Binder design against an Ignavibacteria thioredoxin-like protein

A cysteine, the first of the closely spaced pair typical of thioredoxin folds, marks one side of the site on this target, a thioredoxin-like fold domain-containing protein from Ignavibacteria. The starting design is a 94-residue minibinder. All structures and binding outcomes here are computed by a model, and none is measured.

Target sequence: MTLTLFITDKCPACARVKKQVDDITKKSNDLNLQIENIKDYPQKNLLIVPALYIEDELYAYGDINEKRLLKRIKVKETETAIISKL

Starting design: GMIFIETEVVDDEGEVKNFHFVMMVGKEGESERYIMMAMKKLNKIEKLLKKRLKKLGISVERISKLTLKIKVPKKLEKKFFKIVMEAAREVNNQ

This is the structural model for those sequences.
Amino acid sequence: MTLTLFITDKCPACARVKKQVDDITKKSNDLNLQIENIKDYPQKNLLIVPALYIEDELYAYGDINEKRLLKRIKVKETETAIISKL
Amino acid sequence: GMIFIETEVVDDEGEVKNFHFVMMVGKEGESERYIMMAMKKLNKIEKLLKKRLKKLGISVERISKLTLKIKVPKKLEKKFFKIVMEAAREVNNQ
């Protein structure tokens, strides 16, 4: 399962969320963390940081609640297991 | 240059969620041209946001050439988000 976190430079909320998600993913063999800096994706649209995706779905933006994130990951894992049996 | 709209959402219990709306105008770097382009665009966004958010009792503070700061009650977060995204889209289409 891949978590993707979009961040930018000079962003304290980004730093806090990155630390939280990094700590969570280090404790699990089944989680992969990708860090993406929005400066590497120039576009004229207004974006939000930090933004955390679970696979290809936006989970949350801004500061996160770790307990809610872990619960959402568990639900997503269950959904994936059901689909793989069909 | 990079425009920032620093946002703090506060709920009824005083808990805070922080995030930023961001936009690259021109290229990243210290070029005065790109800084001025970003500043002019933020001026337009700021004007729209001050007008539209005043009706909700939300104040907009300009804290630097490229940064706004806004504190938002959690109850108004969805309306606020929509107003910001629409204002930026409108300015981009000018």
């Amino acid at each position: 399962m891949t978590l993707t976190l979009f961040i930018t430079d000079k962003c304290p909320a980004c730093a806090r969320v990155k630390k939280q998600v990094d700590d969570i993913t280090k404790k699990s063999n089944d989680l992969n963390l990708q860090i993406e800096n929005i400066k590497d994706y120039p576009q004229k649209n207004l974006l939000i940081v930090p933004a955390l995706y679970i696979e290809d779905e936006l989970y949350a933006y801004g500061d996160i609640n770790e307990k809610r994130l872990l619960k959402r990951i568990k639900v997503k894992e269950t959904e994936t297991a059901i689909i793989s049996k069909l | 240059g990079m425009i920032f709209i620093e946002t703090e959402v506060v709920d009824d219990e005083g808990e805070v969620k922080n995030f930023h709306f961001v936009m690259m105008v021109g290229k990243e770097g210290e070029s005065e041209r790109y800084i001025m382009m970003a500043m002019k665009k933020l001026n337009k966004i700021e004007k729209l946001l001050k007008k539209r958010l005043k009706k909700l009792g939300i104040s907009v503070e300009r804290i630097s050439k490229l940064t706004l700061k806004i504190k938002v009650p959690k109850k108004l977060e969805k309306k606020f988000f929509k107003i910001v995204m629409e204002a930026a889209r409108e300015v981009n289409n000018q």

The binder's second strand pairs with target Leu47 and Val49 through backbone hydrogen bonds, while its second helix lies against target Leu46 and Tyr61. Every replacement is in the binder, and each design is compared with the parent sequence, meaning the best one so far.

Design 1. His20 goes to Ile, Phe21 to Tyr and Met23 to Tyr, all on the pairing strand. These residues contact target Cys11 and Val49, Leu46 and Ile48, and Asn45 and Leu46, respectively. Predicted affinity after these replacements is sharply reduced. The tyrosines keep their predecessors' partners, but Ile20 retains only its backbone bond, and binder Val22 stops packing against target Leu47 and Val49. The strand may sit less snugly.

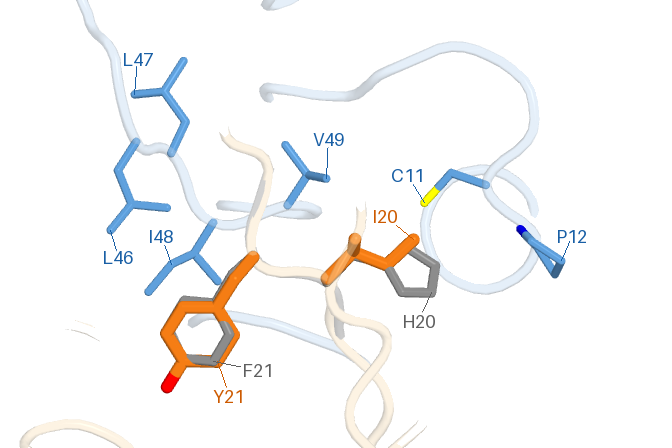
His20 to Ile and Phe21 to Tyr near target Cys11 and Leu46 through Val49, with old side chains gray, new ones orange and target residues blue. The close-ups each come from a single predicted structure, whose polar contacts are dashed; some don't hold up in repeat predictions, and the text doesn't count them.

Design 2. Met24 goes to Ser, Glu77 to Trp and Met85 to Leu. Met24 grazes target Gln43, while on the helix Glu77 hydrogen-bonds to target Tyr61 and Met85 rests on Leu46. Under these replacements, modelled binding is much worse. Leu85 still reaches Leu46 and Ser24 stays peripheral, but Trp77 finds no stable partner and binder Phe19 leaves Tyr61. Losing both tyrosine contacts is a plausible cause.

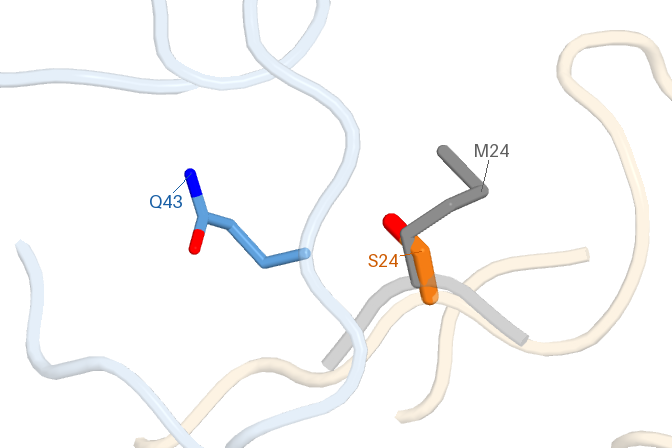
Met24 to Ser beside target Gln43.

Design 3. Val22 goes to Phe and Met24 to Leu. Val22 nestles among target Ile38, Leu47 and Val49, while Met24 only brushes Gln43. What happens to predicted binding is that it goes down steeply. The model cannot place the binder reliably, so new contacts are unknown. A ring may be too large for the valine's space, though the two replacements are not separated.

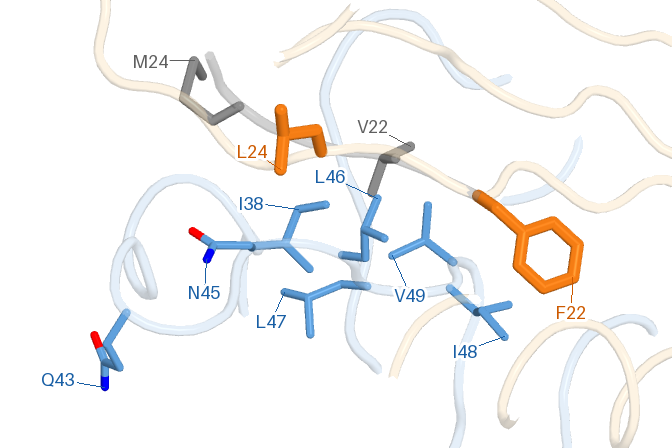
Val22 to Phe and Met24 to Leu near target Ile38, Gln43, Leu47 and Val49.

Design 4. Met23 goes to Ser, Met24 to Phe and Phe81 to Trp. Met23 covers target Asn45 and Leu46, Met24 skims Gln43, and Phe81, on the helix, meets Ile48 and Tyr61. This variant is predicted to bind far less strongly. No trustworthy complex emerges, so one can only guess that serine uncovers Leu46 or the larger rings crowd the interface.

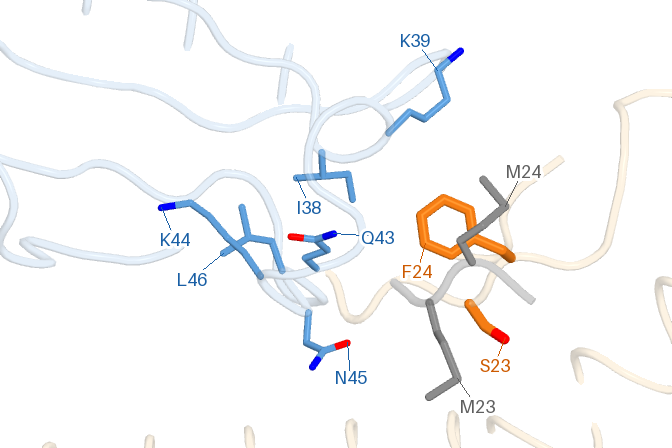
Met23 to Ser and Met24 to Phe near target Gln43 through Leu46.

Design 5. Phe4 goes to Val, Lys17 to Glu and Phe21 to Trp. Phe4, on the first strand, touches target Thr8, Lys17 lies against Gly62 and Asp63, and Phe21 covers Leu46 and Ile48. These replacements likely give a much poorer binder than the parent sequence. Trp21 keeps both partners, but Val4 loses Thr8 and Glu17 hardly reaches Asp63. Binder Asn18 loses part of its hydrogen bonding to Asp63, and Phe19 leaves Tyr61. Repulsion between the two acids could be loosening this end of the strand.

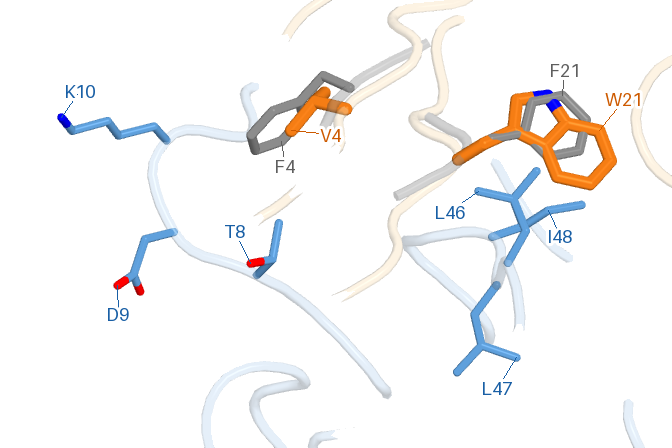
Phe21 to Trp and Phe4 to Val near target Leu46, Ile48 and Thr8.

Design 6. Glu77, Val84 and Met85 each go to Tyr. Glu77 bonds to target Tyr61, while Val84 grazes Leu46 and Met85 packs against it. Computed affinity after these replacements is greatly reduced. The binder's placement is too uncertain to read contacts from, but three rings on one helix may be more than the interface can accommodate.

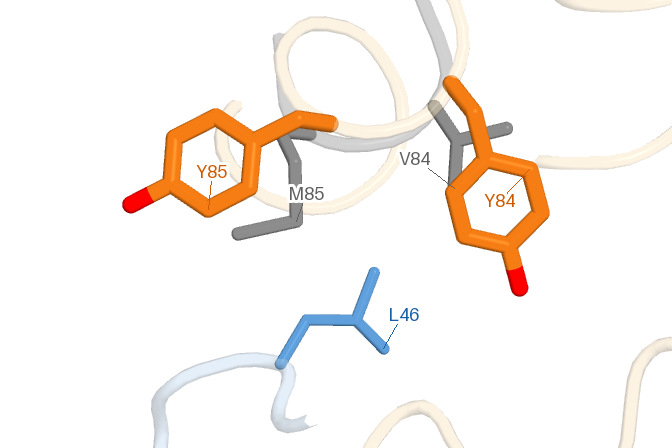
Met85 to Tyr and Val84 to Tyr near target Leu46, with the variant laid onto the earlier design's pose.

Design 7. Phe21 goes to Tyr, Met23 to Phe and Glu28 to Ser. The first two share target Leu46 and also touch Ile48 and Asn45, respectively. Glu28, in a loop, contacts target Lys39 but sits near the like-charged Asp9. Under these replacements, predicted binding is far worse. Tyr21 keeps its partners, Phe23 holds only Leu46, and Ser28 disengages. Binder His20 and Lys17 also shed packing, suggesting a disturbance along the strand that outweighs any relief from repulsion.

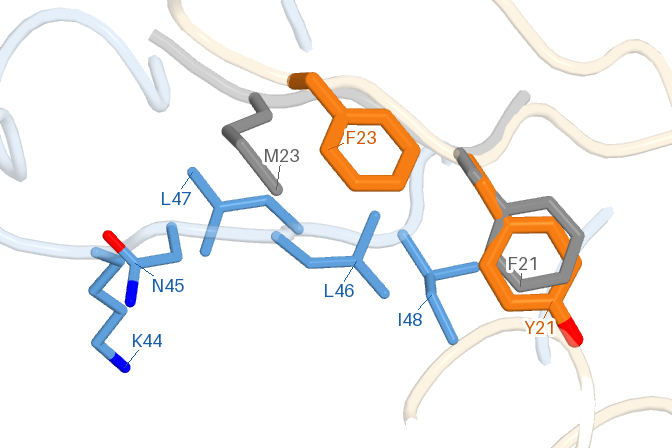
Phe21 to Tyr and Met23 to Phe beside target Asn45, Leu46 and Ile48.

Design 8. Met23 goes to Phe, Lys78 to Glu and Phe81 to Asn. Met23 touches target Asn45 and Leu46, Lys78 has no lasting contact, and Phe81 leans on Ile48 and Tyr61. Modelled binding goes down. Phe23 keeps both partners, neither Glu78 nor Asn81 engages the target, and binder Val22 loses packing against Leu47 and Val49. The thinner hydrophobic contact may explain the drop.

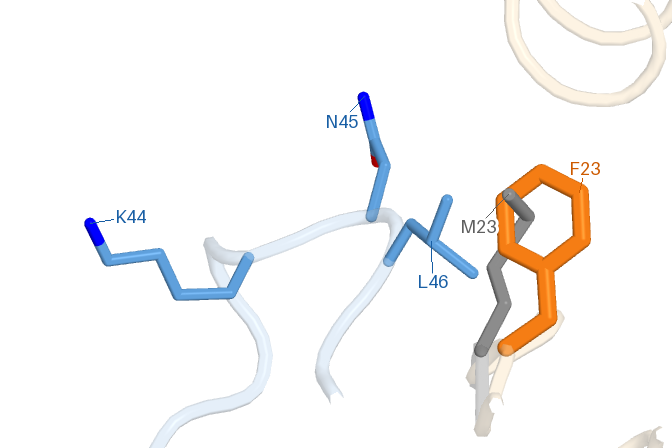
Met23 to Phe beside target Asn45 and Leu46.

Design 9. Ser31 goes to Asp and Phe81 to Asn. Ser31 is a loop residue with no regular target contact, and Phe81 lies against target Ile48 and Tyr61. This variant is predicted to bind more strongly, and it becomes the parent sequence. Asp31 stays out of contact, while Asn81 now hydrogen-bonds to Tyr61 and binder Val22 keeps its packing. An amide suits a tyrosine hydroxyl, but design 8 also has Asn81 without that bond, so any benefit seems to depend on context.

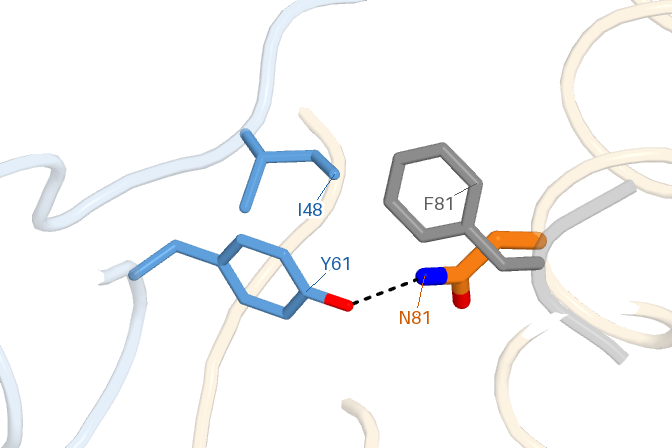
Phe81 to Asn beside target Ile48 and Tyr61.

Design 10. His20 goes to Val, Gly29 to Glu and Lys51 to Glu. His20 touches target Cys11 and Val49, whereas Gly29, in a loop, and Lys51, on the first helix, have no stable partners. These replacements likely make a better binder, and all three join the parent sequence. Val20 keeps only the backbone bond to Val49, Glu29 grazes target Lys10, Glu51 makes no contact, and binder Phe4 leaves Thr8. The contacts do not explain the gain, though valine's preference for strands or attraction to Lys10 might contribute.

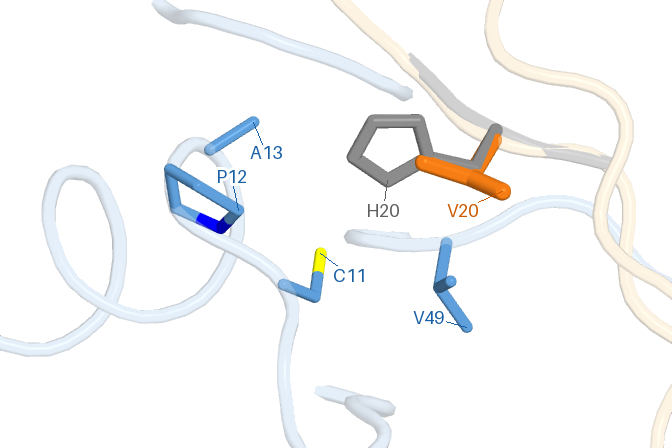
His20 to Val near target Cys11 and Val49.

Design 11. Met23 goes to Leu, Ala88 to Met and Asn92 to Trp. Met23 and Ala88 both touch target Leu46, Met23 also meets Asn45, and Asn92, late in the second helix, bonds to the backbone of Lys44. Predicted affinity after these replacements is reduced. Leu23 and Met88 keep their partners, and Trp92 trades the bond for packing on Asn45. Binder Met24 gains a backbone bond to Asn45, but Phe21 and Val22 lose packing, as though added bulk shifts the strand.

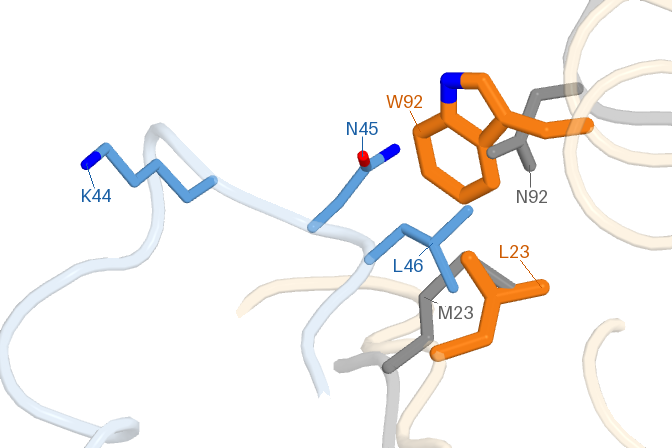
Met23 to Leu and Asn92 to Trp near target Lys44, Asn45 and Leu46.

Design 12. Asn18 goes to Gln, Glu77 to Met and Asn92 to Tyr. These residues hydrogen-bond to target Asp63, Tyr61 and Lys44, respectively. Under these replacements, computed binding is much worse. Gln18 keeps Asp63 and adds a bond to target Arg16, and Tyr92 bonds to Asn45. However, Met77 disengages, and binder Phe19, Phe21 and Val22 each lose a packing partner. New bonds at the edges apparently cannot make up for those losses.

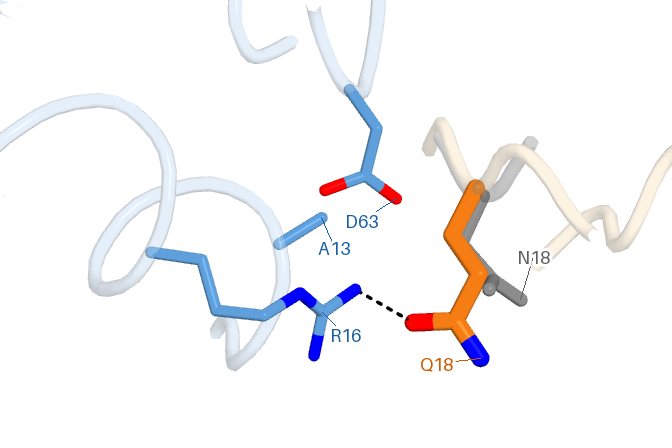
Asn18 to Gln near target Arg16 and Asp63.

Design 13. Val20 and Val84 each go to Phe. Val20 bonds through its backbone to target Val49, and Val84 just brushes Leu46. What happens to predicted binding is that it goes down. Phe20 packs against target Cys11 and Val49, and Phe84 against Leu46, but binder Val22 loses packing on Leu47 and Val49, and Met23 leaves Asn45. The rings may win their contacts at their neighbors' expense.

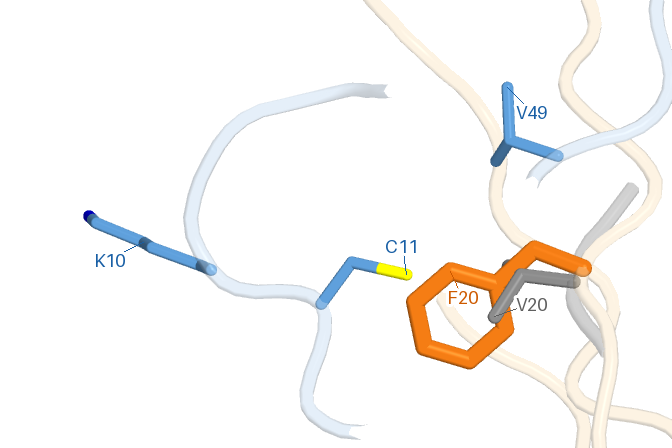
Val20 to Phe near target Lys10, Cys11 and Val49.

Design 14. Phe19 goes to Val and Phe21 to Lys. Both rings cover target Ile48, with Phe19 also on Tyr61 and Phe21 on Leu46. This variant probably binds far less strongly in the model. Val19 touches Tyr61 and Gly62 but misses Ile48, while Lys21 puts a charged side chain against Leu46 and Ile48. Binder Glu77 and Asn81 both lose their bonds to Tyr61, suggesting that the rings also help position the helix.

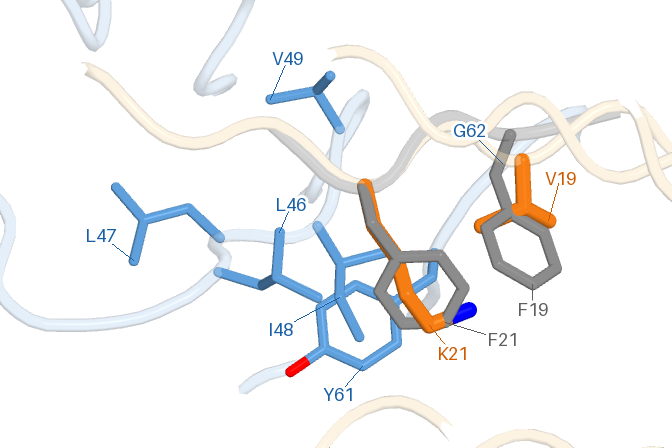
Phe19 to Val and Phe21 to Lys near target Leu46, Ile48 and Tyr61.

Design 15. Val20 goes to Leu, Ala88 to Arg and Asn92 to Gly. Val20 pairs with target Val49, Ala88 touches Leu46, and Asn92 bonds to Lys44. The expected result is a poorer binder than the parent sequence. Leu20 reaches target Cys11 and Val49, Arg88 spans Asn45 and Leu46, and Gly92 makes no contact. Binder Val22 and Met23 lose the same packing as in design 13, so a longer side chain at position 20 may be unsettling the strand.

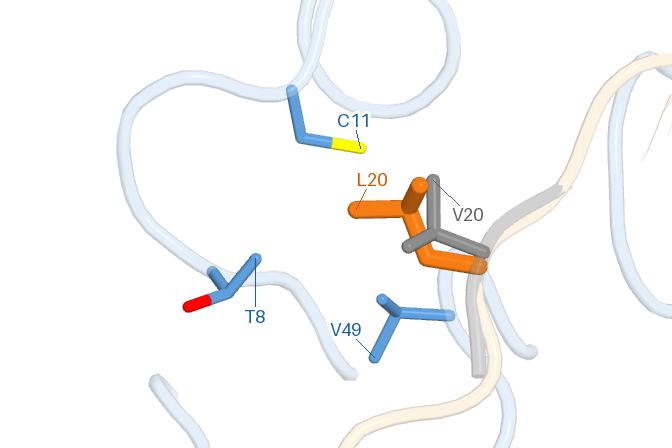
Val20 to Leu near target Thr8, Cys11 and Val49.

Design 16. Phe19 goes to Ala and Asn92 to Leu. Phe19 covers target Ile48 and Tyr61, and Asn92 bonds to the Lys44 backbone. Predicted affinity after these replacements is sharply reduced. Both new residues only skim the target, and binder Phe21 and Val22 lose packing too. Alanine presumably leaves a gap, and leucine's side chain cannot form a hydrogen bond.

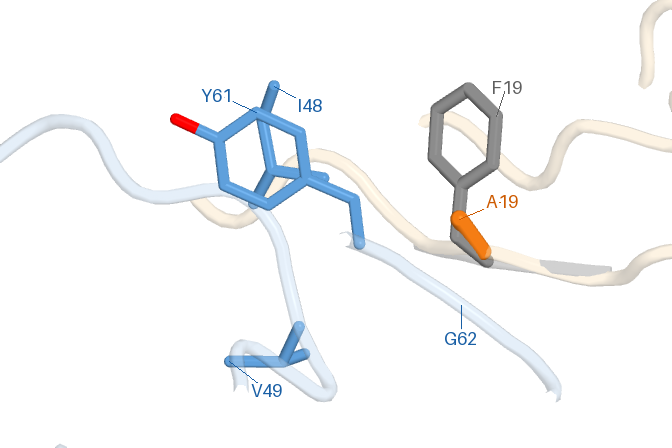
Phe19 to Ala near target Ile48, Val49, Tyr61 and Gly62.

The best overall is design 10, which carries His20 to Val, Gly29 to Glu, Ser31 to Asp, Lys51 to Glu and Phe81 to Asn. It is predicted to bind better than the starting design, with a confidently modelled interface.

Final design: GMIFIETEVVDDEGEVKNFVFVMMVGKEEEDERYIMMAMKKLNKIEKLLKERLKKLGISVERISKLTLKIKVPKKLEKKFNKIVMEAAREVNNQ

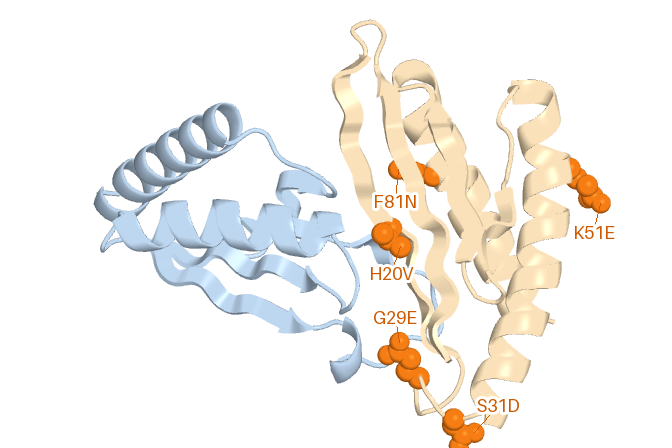
The final complex, with the target pale blue, the binder pale orange and side chains that differ from the start shown as orange spheres.

Since every design changes several residues, individual preferences remain inferences. The predictions favor a binder strand that pairs with target Leu47, Val49 and Asp63. Along it, binder Phe19 and Phe21 cover the hydrophobic run of Leu46, Ile48 and Tyr61, compact valines occupy positions 20 and 22, and a flexible Met23 meets Asn45 and Leu46. On the helix, they favor polar Glu77 and Asn81 for target Tyr61, Met85 and a small Ala88 against Leu46, and Asn92 for the Lys44 backbone.

The things to avoid appear to be extra bulk around target Leu46, an acid facing Asp63, shrinking binder Phe19, and losing the hydrogen bonds to Tyr61. Above all, the predictions favor keeping binder Val22 seated against target Leu47 and Val49, since every design that loses either packing contact fares worse, whatever it gains elsewhere.